Designing a minibinder against an Hpt domain-containing protein

The target is an Hpt domain-containing protein from Promicromonosporaceae.

Target sequence: MTPRMTPGLTPGMAVAWQSLVDDLDGDRAAVAGFAGSWAGLLPHRTGMLIEALGHADADAARDVLLTLTCTADMLGVDRLADAASRGLDALEDEGVDGARKHVEHIADEARTAAIHVAGALAQESWSNR

Starting binder sequence: DDEDELFDAFLKKMSDDNKKTVKKFFKALIKYMERKKLKKEKKKALKKEFKYLVVDLYKKWLKEKKKKQ

Computed backbone of the complex, before any changes:
């Protein structure tokens, strides 16, 4: 029997999004807008990473990896944050060639993150509240 | 810097409701950075990404308004 994952809000996202709601004085719509905008930019961020590494532009790659790590952590998207952090570590330890080994996994986790955010935004608790 | 100028220009074009939402995001960002005790480099990355997200969100709000006209 295949394990089932509820599409949408993961436990890490639930904690992080509630913390943001608390910081925003209960404004759940603002958090939903922020998360949606972030998820919509993930294909662009993945493309930027691929382009930077394809041109051996370590500084550009570092900027994208830091951005993905920090913003995913802020939203509780722990798998993407971890994947991007490992890519950043590989860039620092082994240069561009090291980071290139992580690109496919980071792109996969970015696609998964977008699905989880879309699912979470479709849930009644986040859709109009 | 060029990101700050683009951001300021977008702020001037926003409705009062959108500006209120952006200010709430800045408040949340500051609290997050304090909770995590982020170092200078990570703070810089988050502030930069936040400005890009605000620009993208503003473009989506503009699109939604045109769709309803």
């Amino acid at each position: 029997m295949t394990p089932r994952m509820t599409p949408g809000l993961t436990p890490g996202m639930a904690v992080a999004w509630q913390s943001l709601v608390d910081d925003l004085d209960g404004d759940r719509a603002a958090v939903a807008g922020f998360a949606g905008s972030w998820a919509g930019l993930l294909p662009h961020r993945t493309g930027m990473l691929i382009e930077a590494l394809g041109h051996a532009d370590a500084d550009a790659a570092r900027d994208v990896l830091l951005t993905l790590t920090c913003t995913a952590d802020m939203l509780g998207v722990d798998r993407l944050a971890d994947a991007a952090s490992r890519g950043l570590d590989a860039l620092e330890d082994e240069g561009v060639d090291g980071a290139r080994k992580h690109v496919e996994h980071i792109a996969d986790e970015a696609r998964t993150a977008a699905i989880h955010v879309a699912g979470a935004l479709a849930q009644e608790s986040w859709s109009n509240r | 810097d060029d990101e700050d100028e683009l951001f300021d220009a977008f702020l001037k074009k926003m409705s009062d409701d959108n500006k209120k939402t952006v200010k709430k995001f800045f408040k949340a960002l500051i609290k997050y950075m304090e909770r995590k005790k982020l170092k200078k480099e990570k703070k810089k990355a988050l502030k930069k990404e936040f400005k890009y997200l605000v620009v993208d969100l503003y473009k989506k709000w503009l699109k939604e308004k045109k769709k309803k006209q």

All structures and binding outcomes here come from computation, and none has been measured in an experiment.

The first design changes the binder's L to M at position 46, in helix 3, and is predicted to be tolerated, ranking about level with the start. Both side chains rest against target C70 and T71, so flexible methionine seems a fair substitute for the similarly sized leucine. The starting sequence remains the template, the best design so far, on which each new one is built.

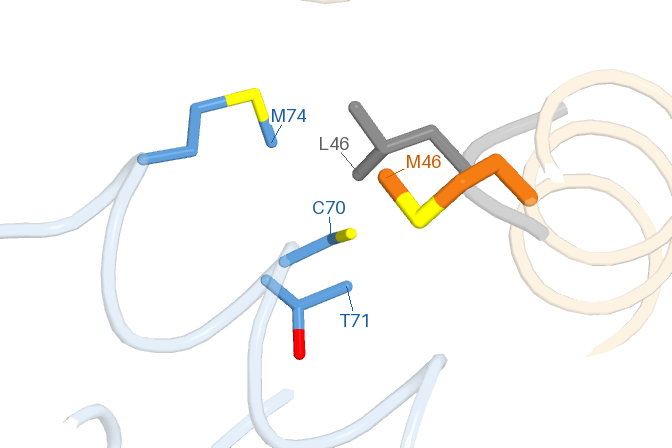
L to M at position 46, with the old side chain in gray, the new one in orange, and target C70, T71 and M74 in blue. Only one of the repeated predictions is pictured each time, with dashes for its possible hydrogen bonds; only those that persist from model to model count as bonds in the text.

Changing L to M at position 53, further along helix 3, is predicted to strengthen binding. Leucine lies against target F34, S37 and W38. Methionine keeps both aromatic contacts, reaches target L41 and has a backbone hydrogen bond with S37, while binder T21 gains contact with target A30. The longer, unbranched chain may follow this hydrophobic surface more closely. This design becomes the template.

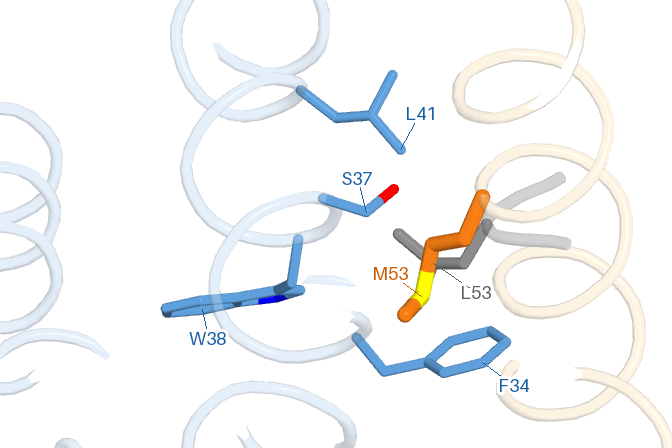
L to M at position 53, with target F34, S37, W38 and L41.

The next design combines A to M at position 28, R to F at position 35 and L to I at position 46, and it ranks lower. In the template's helix 2, A28 touches target L24, and R35 forms a hydrogen bond to target S19 and a salt bridge with D23. Binder L46 meets target C70 and T71. The mutant cannot be placed reliably on the target, so its contacts are unknown. Phenylalanine cannot supply arginine's polar interactions, but any of the three mutations could be responsible, and none is kept.

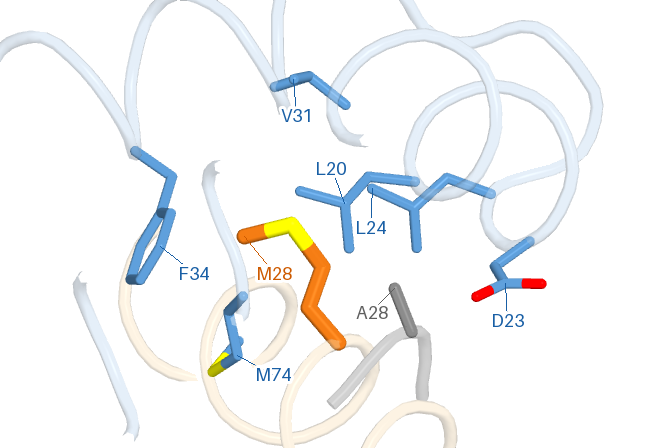
A to M at position 28, with target L20, D23, L24, V31, F34 and M74.

With V to I at position 22, E to K at position 41 and F to D at position 50, predicted affinity is lower. Beforehand, binder V22 only grazes target F34, binder F50 packs against that ring, and binder E41 pairs with target R62 beside L66. No dependable model of the new complex emerges. Lysine near an arginine and aspartate against a hydrophobic ring are both plausible costs, though they cannot be separated here. The template stands.

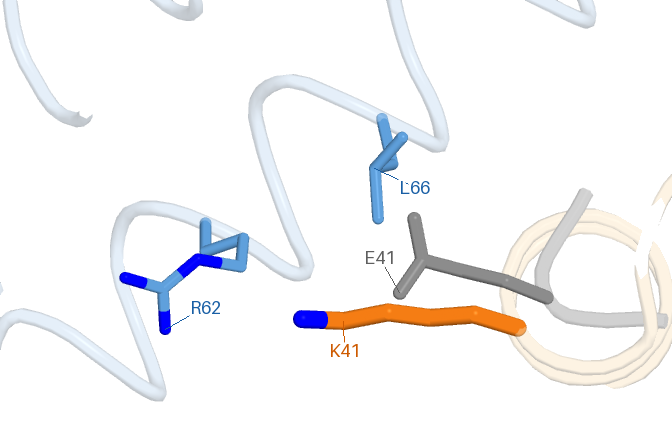
E to K at position 41, with target R62 and L66.

On its own, E to F at position 41 is predicted to weaken binding. This helix 3 glutamate forms a salt bridge with target R62 and leans on L66. The mutant's placement is uncertain, so the cause could be the lost charge, the bulk of the ring, or both. Glutamate stays.

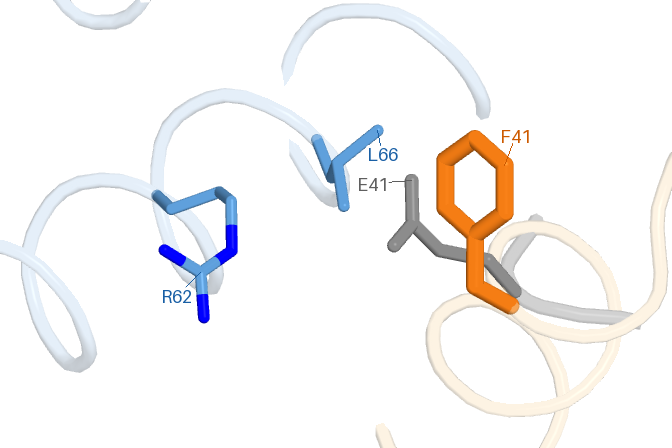
E to F at position 41, beside target R62 and L66.

A design with Y to F at position 32, in helix 2, ranks higher. Tyrosine makes a hydrogen bond to target D73 and lies against M74, whereas phenylalanine packs against both. Giving up a hydrogen bond can pay when the polar group must shed water to make it, and here the ring may simply settle better without its hydroxyl. F32 joins M53 in the template.

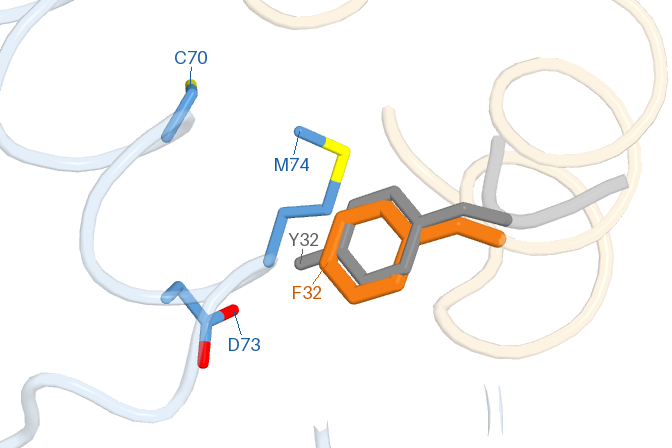
Y to F at position 32, with target C70, D73 and M74.

Together, K to Y at position 24 and A to L at position 45 are predicted to be severely damaging. Binder K24, in helix 2, touches target L24 and forms a salt bridge with D27, while binder A45, in helix 3, sits against target L66. Both replacements add bulk and one removes a charge. Crowding is possible, but there is no trustworthy structure to show it at either site. Both mutations are dropped.

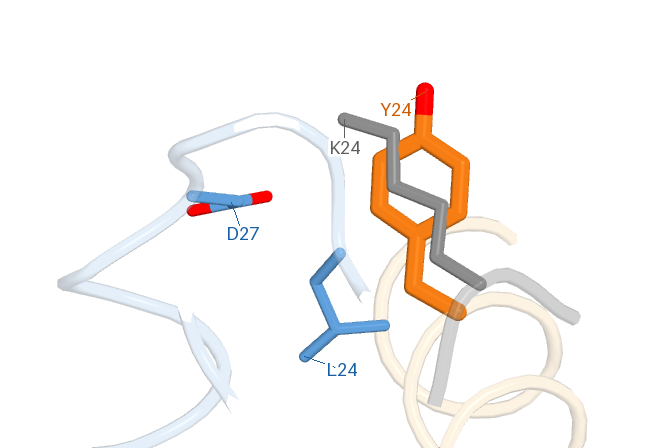
K to Y at position 24, with target L24 and D27.

Predicted affinity is far lower after changing L to A at position 46. In the current template, this leucine contacts target C70, T71 and M74. The alanine design has no reliable bound arrangement, but a methyl group would probably leave much of that space empty. Since methionine is tolerated, the site appears to need a hydrophobic side chain of substantial size. Leucine is retained.

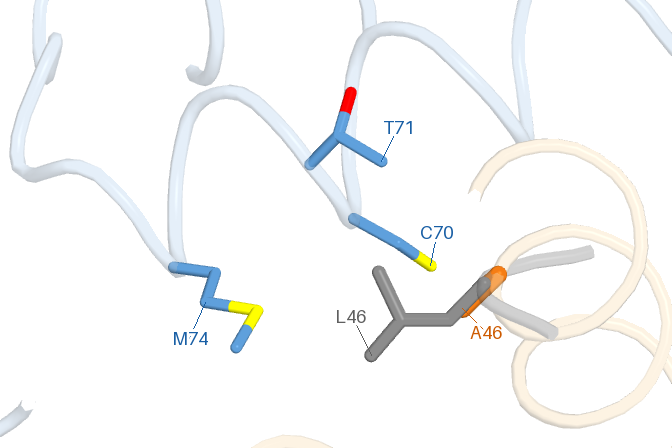
L to A at position 46, with target C70, T71 and M74.

Pairing F to L at position 25 with D to E at position 56 is predicted to boost binding greatly. In helix 2, the new leucine keeps phenylalanine's contacts with target L24 and F34 but lets go of M74. In helix 3, glutamate stays against target L41 and replaces aspartate's hydrogen bond to S37 with packing. Elsewhere, binder V54 and L57 stop packing against target F34, and L57 also against target S37. These contacts do not readily explain so large a gain. A smaller residue at 25 might let the helices seat more comfortably, but neither mutation can be credited alone. Both enter the template.

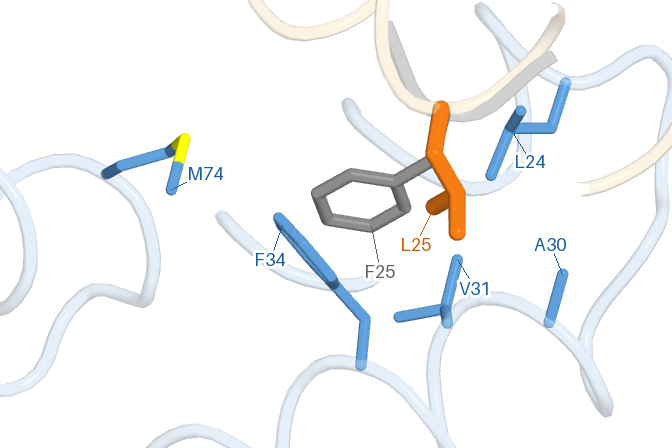
F to L at position 25, with target L24, A30, V31, F34 and M74.

Changing Y to H at position 52, in helix 3, leaves predicted affinity about the same. Either ring only brushes target L41 and R45, which suggests that the position contributes little to the interface. The template keeps tyrosine.

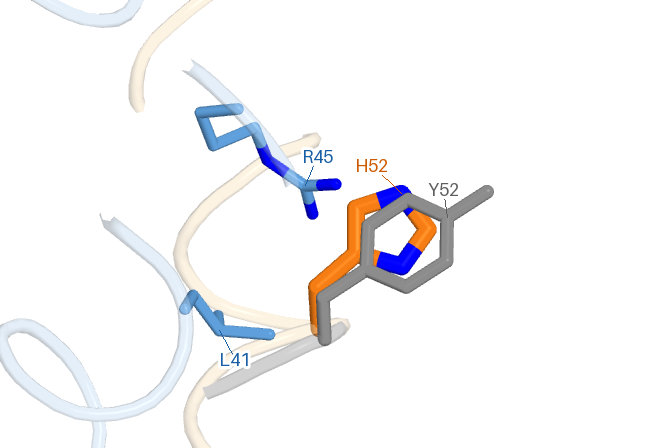
Y to H at position 52, with target L41 and R45.

The mutation K to Q at position 42, also in helix 3, is predicted to be tolerated, with no real change in rank. Lysine touches target L66 and C70, and glutamine touches only C70. Neither the positive charge nor this contact with L66 seems essential. The template is unchanged.

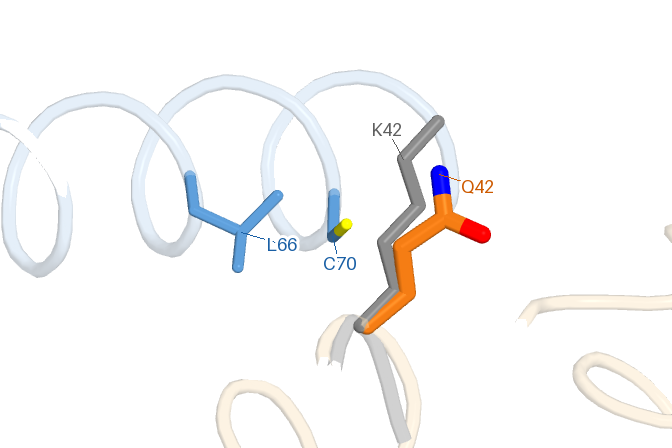
K to Q at position 42, with target L66 and C70.

A design carrying L to W at position 57, in helix 3, ranks far lower. Leucine fits against target G33 and has a backbone hydrogen bond with S37, while tryptophan makes only glancing contact with S37. The effects spread: binder L25 loses target L24, binder E49 stops packing against target R45, and binder M53 loses its backbone hydrogen bond with target S37. New contacts from binder Y52 to target H44, including a hydrogen bond, and from binder M53 to target L41 do not compensate. Glycine lets a neighbouring helix approach closely, so the large indole probably lacks room and shifts the binder. The mutation is discarded.

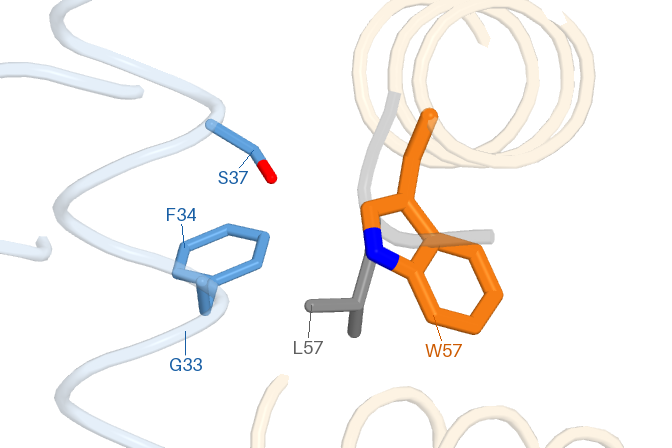
L to W at position 57, with target G33, F34 and S37.

Combining K to L at position 24, E to H at position 49 and F to N at position 50 is predicted to diminish binding sharply. The template's E49, in helix 3, forms a salt bridge with target R45 and lies along T67 and T71. The mutations remove that acid, the lysine that pairs with target D27, and the ring that meets target F34. With no credible placement for the mutant, the loss cannot be assigned to any one of them, and none is carried forward.

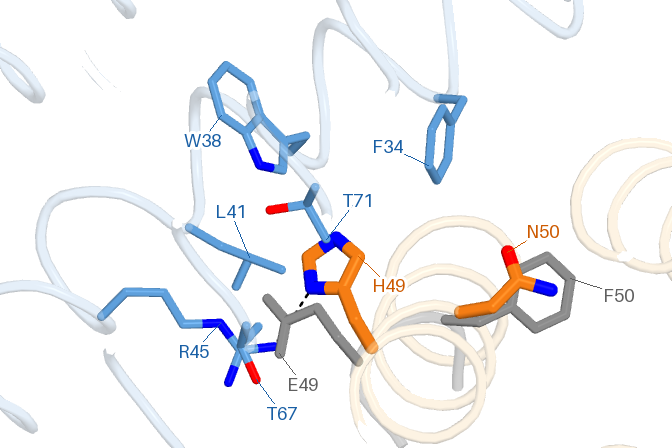
E to H at position 49 and F to N at position 50, with target F34, W38, L41, R45, T67 and T71.

With K to R at position 24 and Y to H at position 52, the design ranks about level with the template. Arginine gives up lysine's salt bridge with target D27 and only skims L24 and D25. Histidine this time forms a hydrogen bond to target R45, which tyrosine hardly reaches. The two effects may offset each other, or both may be minor. Neither mutation is adopted.

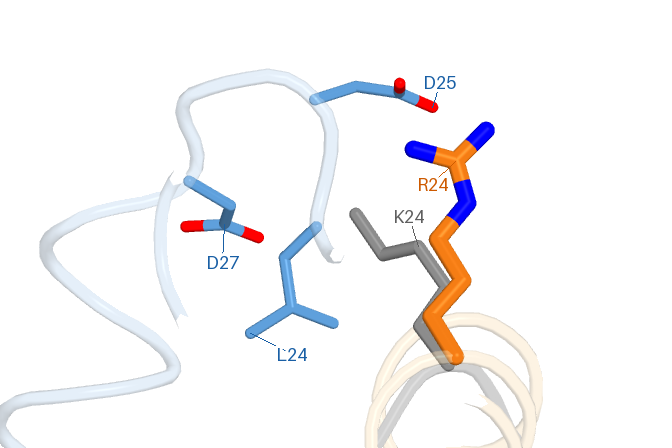
K to R at position 24, with target L24, D25 and D27.

Made alone, K to Y at position 24 gives a much lower predicted affinity. Lysine lies against target L24 and pairs with D27, while the tyrosine design cannot be positioned with confidence. This mutation could therefore account for the earlier result with leucine at 45, although it says nothing about that leucine. Because the arginine design loses the salt bridge at little apparent cost, the trouble may be a rigid ring, or the absence of any positive charge near target D25 and D27. Lysine remains.

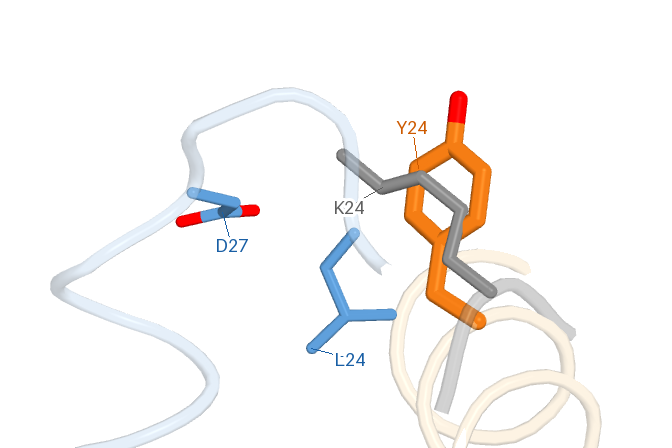
K to Y at position 24, beside target L24 and D27.

The combination of L to V at position 29, K to Q at position 42 and L to Q at position 62 is predicted to be advantageous. In helix 2, valine keeps leucine's contact with target M74 and adds F34. Binder Q42 again holds target C70 but not L66, and position 62, in helix 3, has no consistent target contact before or after. Binder K24 and A28 lose their packing with target L24, and binder E41 loses its salt bridge with target R62, so those interactions appear dispensable here. Glutamine at 42 is neutral alone, which makes the new valine contact an attractive explanation, but no design isolates it. All three mutations pass into the template.

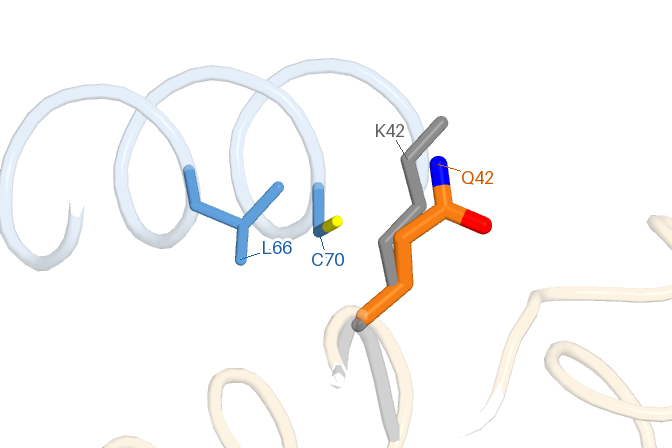
K to Q at position 42, beside target L66 and C70.

Changing K to G at position 36 along with E to V at position 49 is predicted to weaken binding greatly. Binder K36, in helix 2, forms a salt bridge with target D73, and binder E49 forms one with target R45 while contacting T67 and T71. The new complex is too uncertain to inspect. Neither replacement can make a salt bridge, and both favor helices less than the original residues, so either could contribute. The template keeps both charges.

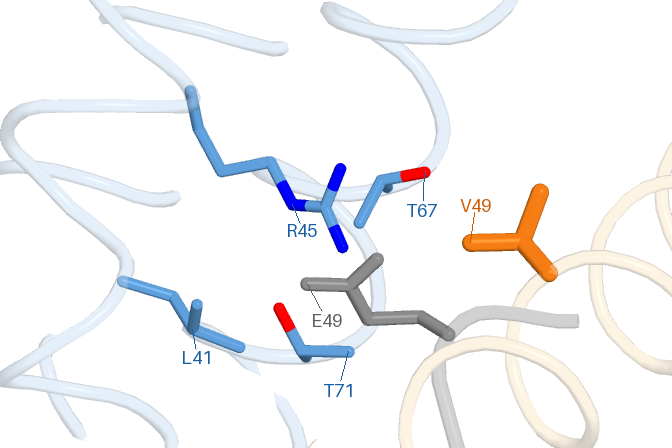
E to V at position 49, with target L41, R45, T67 and T71.

The mutation F to A at position 50, in helix 3, is predicted to be tolerated, ranking about the same. Alanine scarcely reaches target F34, where phenylalanine packs, and binder V29 loses target M74. In return, binder K24 regains target L24, binder E41 pairs again with target R62, and binder L46 regains target C70. A small readjustment may make up for the missing ring. The earlier designs with aspartate or asparagine here may thus suffer from polarity or from their other mutations, more than from the loss of phenylalanine. The template is left as it is.

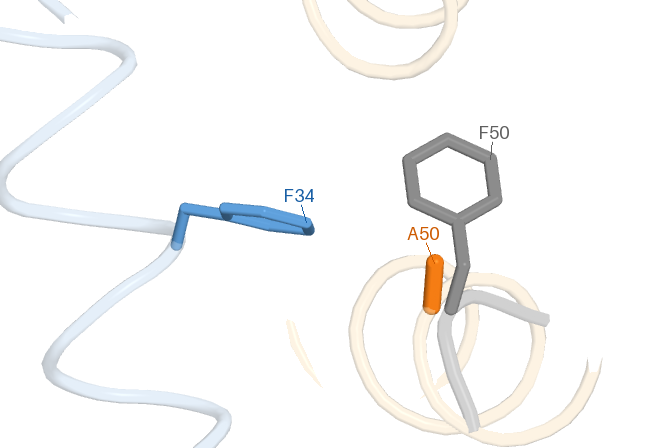
F to A at position 50, with target F34.

The best design overall is the template that adds V29, Q42 and Q62 to the earlier M53, F32, L25 and E56. It ranks far higher than the start, and its interface is predicted with confidence.

Final binder sequence: DDEDELFDAFLKKMSDDNKKTVKKLFKAVIKFMERKKLKKEQKKALKKEFKYMVVELYKKWQKEKKKKQ

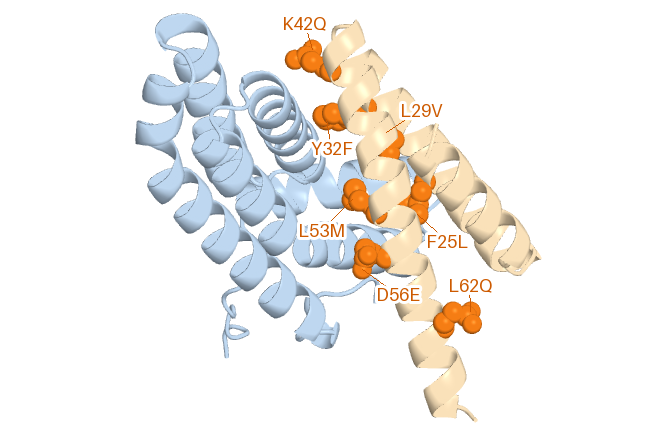
The whole final complex, with the target in pale blue, the binder in pale orange, and side chains that differ from the start as orange spheres.

Against this target, the predictions favor a hydrophobic center built from binder helices 2 and 3. Binder L25, V29 and F32 together cover target L24, F34 and M74, binder L46 meets target T71 and M74, and binder M53 lies against target F34 and W38. Single mutations give the clearest guidance: phenylalanine over tyrosine at 32, methionine over leucine at 53, leucine or methionine at 46, and leucine over tryptophan at 57, opposite target G33. Leucine at 25, valine at 29 and glutamate at 56 are favored only as parts of combinations.

Around that center, the predictions favor keeping complementary charges. Binder K24, R35 and K36 face target D27, D23 and D73, respectively, and binder E49 faces target R45, although the evidence for 35, 36 and 49 comes from combined mutations. Glutamate is also preferred to phenylalanine at 41. There is more freedom at 42, 50 and 52, which accept glutamine, alanine and histidine, respectively. The main changes to avoid are shrinking 46 to alanine, stripping several charged contacts at once, and placing large aromatic side chains at 24, 41 or 57.